The target is a 3D domain-containing protein from Mollusca.

Target sequence: MMLTKILVAVCFSVVASDTLDCSGRHRYSSHGTGYYPAADATGGGFYDRLGHPLHTLQDFLEGKAQWVSVAMDRYAHILYGKSLCIPQLNHKYNRIIPFKVVDSGSAVDHKGYGRIDICTRSQHDSYDSTINGPLTLVFRI

Starting binder sequence: QTALESYMQDVLELIEDIGEEKGLSPEDVKRLKSAVRRGARKNASEPFFVQAYLSLEDFAKNPNPDALEKVLASI

The predicted pose of the binder on its target:
Amino acid sequence: MMLTKILVAVCFSVVASDTLDCSGRHRYSSHGTGYYPAADATGGGFYDRLGHPLHTLQDFLEGKAQWVSVAMDRYAHILYGKSLCIPQLNHKYNRIIPFKVVDSGSAVDHKGYGRIDICTRSQHDSYDSTINGPLTLVFRI
Amino acid sequence: QTALESYMQDVLELIEDIGEEKGLSPEDVKRLKSAVRRGARKNASEPFFVQAYLSLEDFAKNPNPDALEKVLASI
Repeated sequence: MMLTKILVAVCFSVVASDTLDCSGRHRYSSHGTGYYPAADATGGGFYDRLGHPLHTLQDFLEGKAQWVSVAMDRYAHILYGKSLCIPQLNHKYNRIIPFKVVDSGSAVDHKGYGRIDICTRSQHDSYDSTINGPLTLVFRI
Repeated sequence: QTALESYMQDVLELIEDIGEEKGLSPEDVKRLKSAVRRGARKNASEPFFVQAYLSLEDFAKNPNPDALEKVLASI
């Protein structure tokens, strides 16, 4: 009776979900930076490139958002809303973090998949050393 | 390859991947791909492909016959 309860708990991962190492077929070596929503005119405000609210990494970690906004090169033909997985950030927080490409800007434009800008809650959070380093971008498609 | 061609390829590949992951019938995969190709023939634009992509991702969260008919109608 007791052993059966433990086995049931172990089976929760049978559902076809991603992993901390990210399982997608398309992998790119990139370099990350952080940005954050700000009220001033220079930061693009609180909205992404189509005028939808930005989702910060911290909002996701706190359960307030279901995915995290990122900016990538607008000329790389990456469809708005395309999902990706980043194993370095998954391992940092020990959870699977869904990112969506919903933004662009001068820091990432013309860099292809070689740059990504991660939306964080604040300037302080944007300095995270994992964010500001080599990141593997993993896309299912 | 043009941006619109890349977007079409991405949406069709997403349909294949959802079909494999969620066990959709070959007929339902074909219906979804046909709907995307038909919609693109009428209105090949970035907004069209964005809506198609997001609708398919949402469908994939809980695939069922009613959700399939809704996503087919929205494309």

Every structure and binding outcome here is predicted by computation; none is measured.

## Trial 1: Y7F+E57K

The binder is altered by Y7F+E57K, and its predicted grip on the target loosens greatly. In the starting design, binder Y7 rests against target H77 and L79, while binder E57 hydrogen-bonds to target S83 and forms a salt bridge with target K100. The variant has no reliable bound pose. Placing a positive charge near that lysine is a plausible cause, though losing the tyrosine hydroxyl may also matter. The starting design remains the current lead.

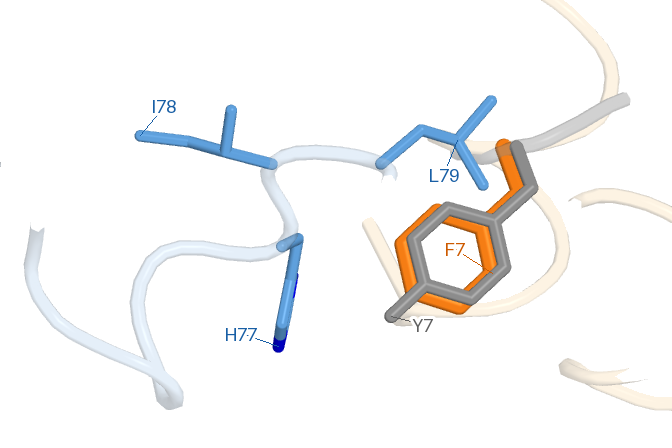
Y7F, with the old side chain in gray, the new one in orange and target H77, I78 and L79 in blue. Each close-up shows one of several predicted models, with close polar atoms joined by dashes; a bond that most other predictions lack is treated as absent in the text.

## Trial 2: Y7L+V50L

Judged against the current lead, Y7L+V50L confers much weaker predicted binding and is dropped. Binder Y7 and V50 share target L79, and V50 also meets target Y80. With two leucines, the binder cannot be placed with confidence. Both sites stay hydrophobic, which suggests that side-chain shape matters at one or both.

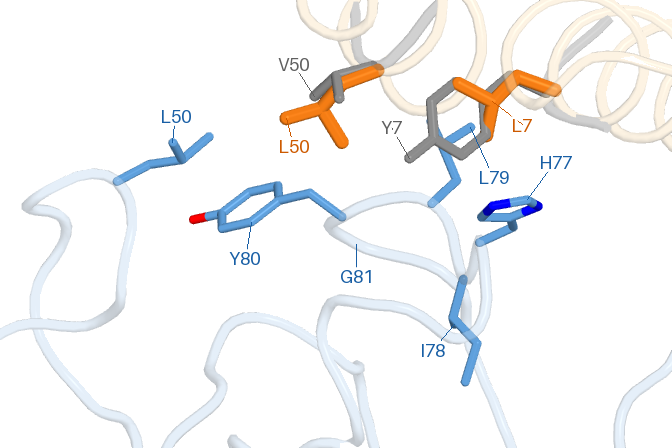
Y7L+V50L laid onto the earlier pose, with target L50, H77, I78, L79, Y80 and G81.

## Trial 3: Y7M+F49Y

The predicted interface for Y7M+F49Y is far worse than that of the current lead, which stands. Binder Y7 and F49 both bring aromatic rings to target L79. The variant trades one for a flexible chain, adds a polar hydroxyl to the other, and yields no dependable complex. Either substitution could disturb the packing around this leucine.

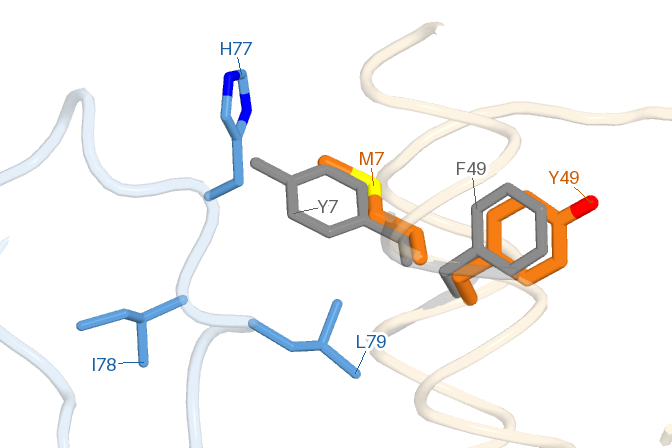
Y7M+F49Y beside target H77, I78 and L79.

## Trial 4: D10M+V50I

D10M+V50I is predicted to bind more loosely than the current lead and is not kept. Binder D10 forms a salt bridge with target K82, whereas methionine only lies against K82 and target L79. Binder I50 keeps valine's partners, and binder Y53 gains a hydrogen bond to the backbone of target S83. The lost charge pair may outweigh these gains.

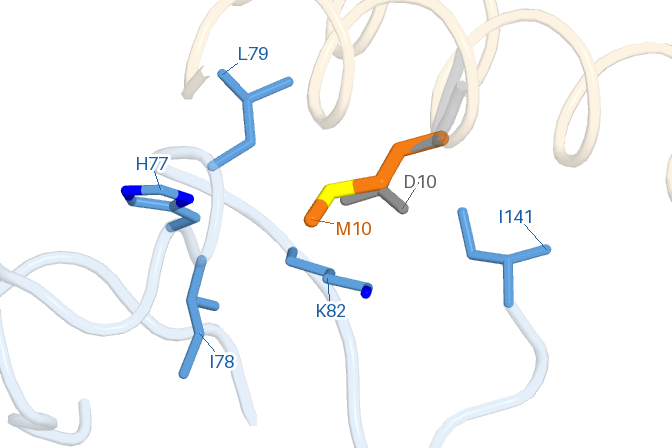
D10M with target H77, I78, L79, K82 and I141.

## Trial 5: M8L+V50I

With M8L+V50I, the binder's modelled grip stays about as it was, and the current lead is unchanged. Binder position 8 has no lasting contact with the target in either form. Binder I50 again touches target L79 and Y80, and binder D10 picks up target I141. Isoleucine thus appears tolerated, pointing to D10M as the liability in trial 4.

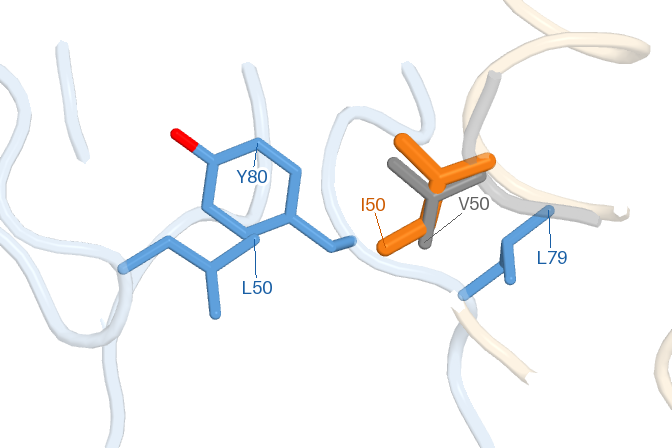
V50I beside target L50, L79 and Y80.

## Trial 6: T2S+A3V+K30E+E57D

Compared with the current lead, T2S+A3V+K30E+E57D sharply diminishes predicted binding and is discarded. Beforehand, binder A3 sits against target H77, binder T2 grazes it, and binder K30 makes no steady contact. Afterwards, no convincing pose emerges. Aspartate keeps the charge of binder E57 but may be too short to reach target S83 and K100, although the other substitutions could share the blame.

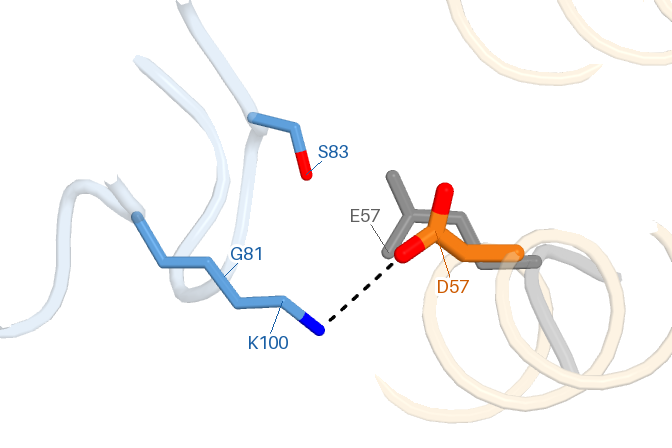
E57D with target G81, S83 and K100.

## Trial 7: V50I+A73K

The interface with V50I+A73K is predicted to be better, and this variant becomes the current lead. Binder I50 meets target L79 and Y80 as valine does, keeping the branch near the backbone while offering this hydrophobic patch one more carbon. Binder position 73, in helix 4, has no steady target contact before or after. Since V50I brings no gain in trial 5, neither substitution can take sole credit.

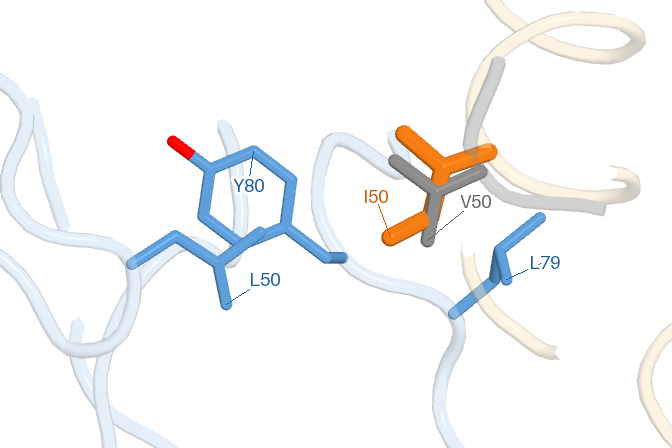
V50I with target L50, L79 and Y80.

## Trial 8: Q9R+A44P+D66E+K73A

Q9R+A44P+D66E+K73A is expected to bind far more loosely than the current lead and is set aside. None of these positions steadily touches the target in either design, yet contacts vanish elsewhere: binder S6 with target H77, binder L14 with target R140, and the hydrogen bond from binder E13 to target H26. The effect seems indirect, perhaps through proline restricting the binder's loop at position 44.

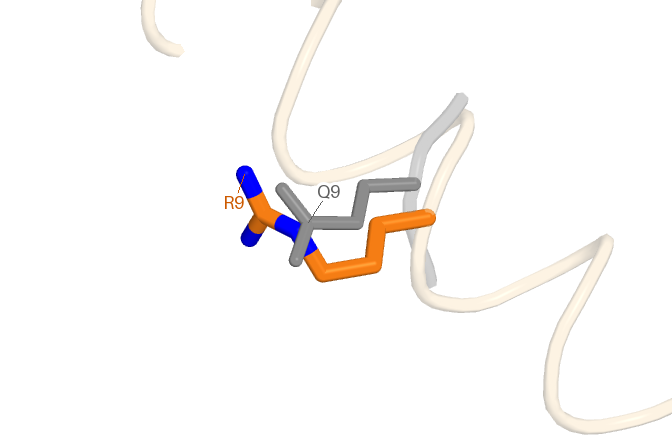
Q9R, with no target residue near enough to be drawn.

## Trial 9: S6E+E13D+A44G+I50V

Altering the binder by S6E+E13D+A44G+I50V greatly loosens its computed grip, so the current lead holds. Binder E6 adds a hydrogen bond to target H77, and binder D17 gains contact with target I141. However, the shorter binder D13 loses the hydrogen bond to target H26, and binder V50 retains target Y80 but not L79. The reduced reach may cost more than the new contacts repay, and glycine may make the loop floppier.

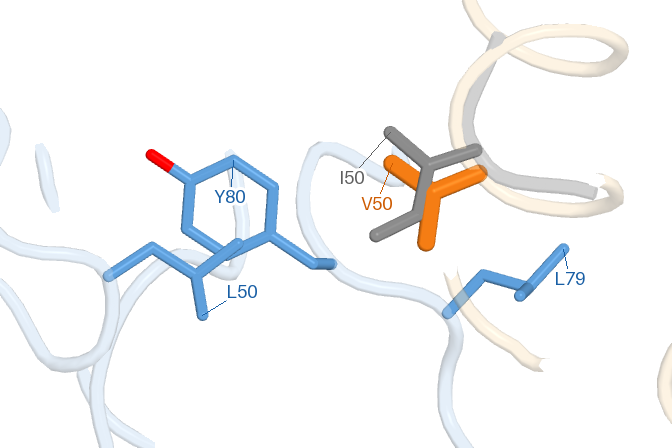
I50V beside target L50, L79 and Y80.

## Trial 10: I15V+E21R

Judged against the current lead, I15V+E21R confers improved predicted binding, and both substitutions are carried forward. Binder position 15 has no steady target contact either way. Binder E21 forms a salt bridge with target R140, whereas R21 lies against it despite their like charges. Binder D10 adds packing with target K82, and binder D17 with target I141. Meanwhile, D17 loses its salt bridge to target R25, and binder L14 leaves target R140. Arginines can stack their flat ends, but the contacts do not clearly explain the gain.

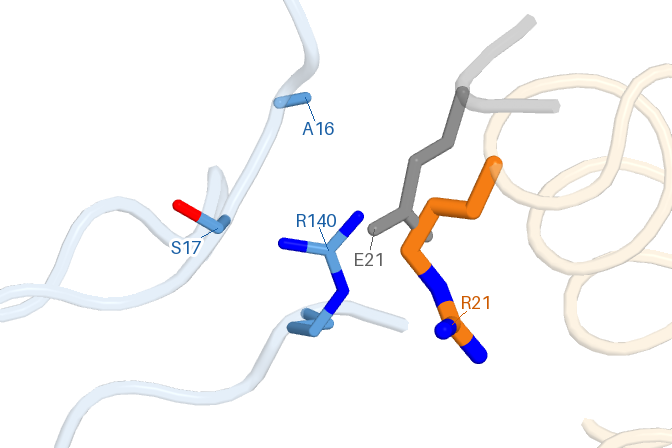
E21R with target A16, S17 and R140.

## Trial 11: S6L+D17Q

For S6L+D17Q, the modelled interface is far worse than that of the current lead, and the pair is dropped. Binder L6 meets target H77 more fully than serine does. Binder Q17, however, exchanges aspartate's salt bridge with target R140 and contact with target I141 for a hydrogen bond to the R140 backbone. Removing the negative charge is the likelier cause.

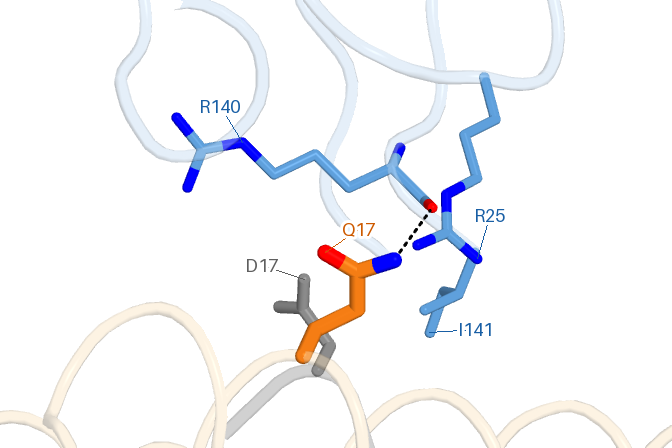
D17Q with target R25, R140 and I141.

## Trial 12: A3E+L14F+E20D+E57R

A3E+L14F+E20D+E57R is predicted to be much looser in binding, leaving the current lead in place. In that lead, binder A3 touches target H77, binder L14 touches target I141, and binder E20 has no regular partner. The variant finds no trustworthy pose. As in trial 1, a positive residue replaces the partner of target K100, so repulsion is plausible, though added bulk at binder positions 3 and 14 may contribute.

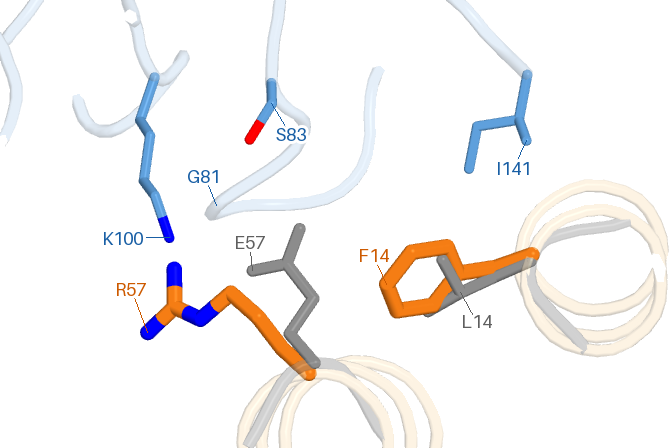
E57R and L14F laid onto the earlier pose, with target G81, S83, K100 and I141.

## Trial 13: D17Y+Y53L

The binder receives D17Y+Y53L, and its expected grip weakens severely. Binder Y53 spans target L79, G81, K82 and I141, a surface that leucine is probably too small to cover. Tyrosine at binder position 17 also removes the charge that pairs with target R140. The variant's placement is uncertain, and neither substitution is kept.

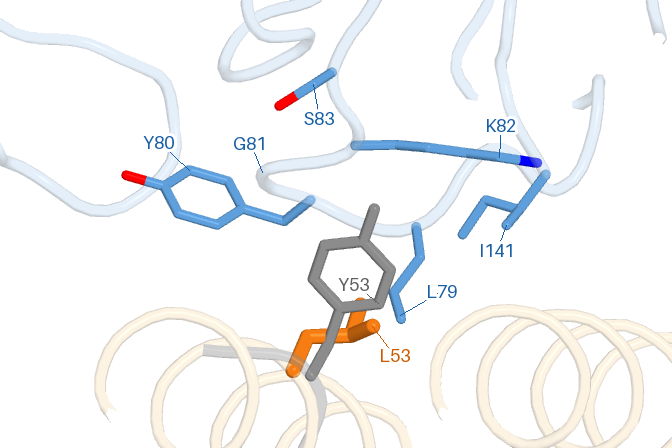
Y53L laid onto the earlier pose, with target L79, Y80, G81, K82, S83 and I141.

## Trial 14: D17Y+E46Y

Relative to the current lead, D17Y+E46Y gives greatly diminished predicted binding and is rejected. Binder D17 and E46 form salt bridges with target R140 and R49, respectively. With bulky, neutral tyrosines in their place, no reliable complex appears. Every replacement of D17 so far accompanies a large loss, suggesting a need for the acid, though none is tested alone.

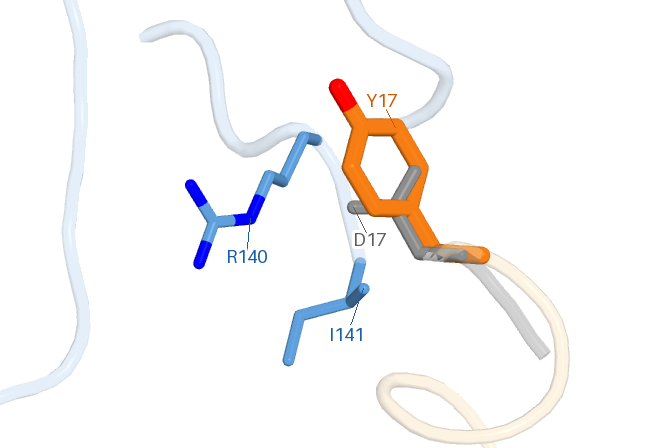
D17Y beside target R140 and I141.

## Trial 15: Y7R+L14R

The computed interface for Y7R+L14R is far poorer than that of the current lead, which is retained. Binder Y7 covers target H77 and L79, and binder L14 meets target I141, but the variant has no well-defined pose. Arginines probably suit these largely nonpolar contacts badly, especially on a target face already rich in positive charge.

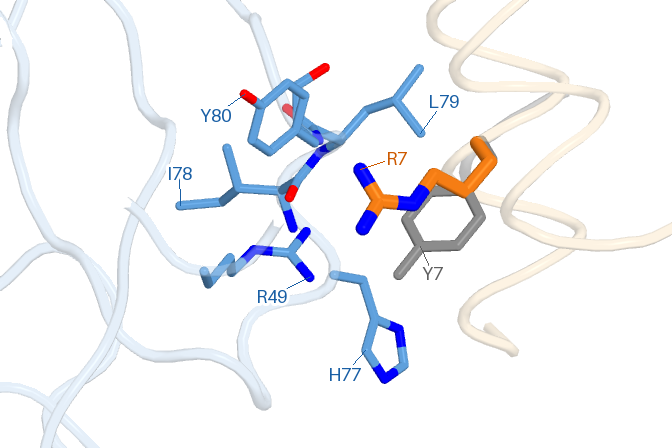
Y7R laid onto the earlier pose, with target R49, H77, I78, L79 and Y80.

## Trial 16: A3P+L54A+D58A+K61E

A3P+L54A+D58A+K61E is predicted to bind more tightly and becomes the current lead. Binder P3 rests on target H77 just as alanine does, and the other substitutions, all in helix 3, make no steady target contact before or after. Binder L14 loses its contact with target I141. Proline often fits at the start of a helix and may steady helix 1, but the contacts leave the improvement unexplained.

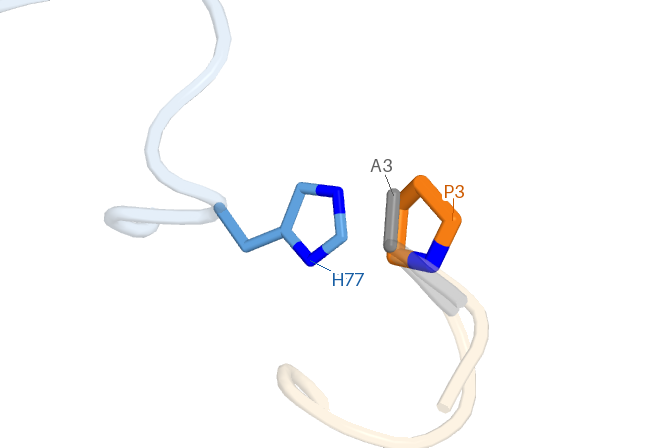
A3P beside target H77.

## Trial 17: Q1L+E13D+F49K+E57H

Altered by Q1L+E13D+F49K+E57H, the binder has a far weaker predicted grip, and the current lead stays. In that lead, binder Q1 brushes target H77, binder E13 meets target I141, and binder F49 lies on target L79. The variant cannot be positioned reliably. Lysine brings charge to a hydrophobic contact, and histidine lacks the negative charge that binder E57 offers target K100; either could account for the loss.

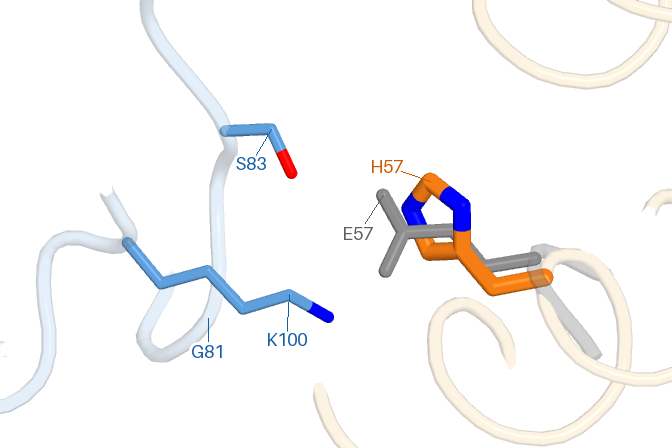
E57H laid onto the earlier pose, with target G81, S83 and K100.

## What the target wants

The best design overall comes from trial 16. It carries A3P+I15V+E21R+V50I+L54A+D58A+K61E+A73K, has a confidently modelled interface, and is predicted to bind far better than the start.

Final binder sequence: QTPLESYMQDVLELVEDIGERKGLSPEDVKRLKSAVRRGARKNASEPFFIQAYASLEAFAENPNPDALEKVLKSI

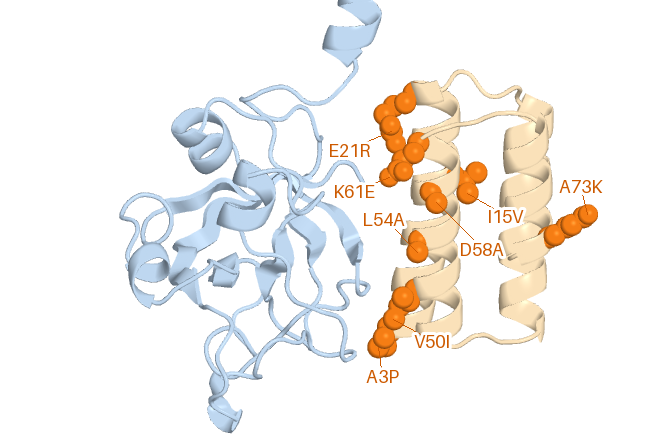
The final complex, with the target in pale blue, the binder in pale orange and side chains that differ from the start as orange spheres.

The predictions favor a binder whose helices 1 and 3 gather hydrophobic side chains around target L79: aromatic Y7, F49 and Y53, with I50 also reaching target Y80. They also favor acids facing the target's basic residues, with binder D10, D17, E46 and E57 paired to target K82, R140, R49 and K100, respectively. Binder position 21 is the exception, accepting arginine beside target R140, while proline at binder position 3 is compatible with target H77.

Because the substitutions come in groups, each preference is an inference. With that caution, the predictions favor keeping the aromatic residues intact, keeping charge out of the hydrophobic contacts, and avoiding substitutions that neutralize, reverse or shorten the paired acids.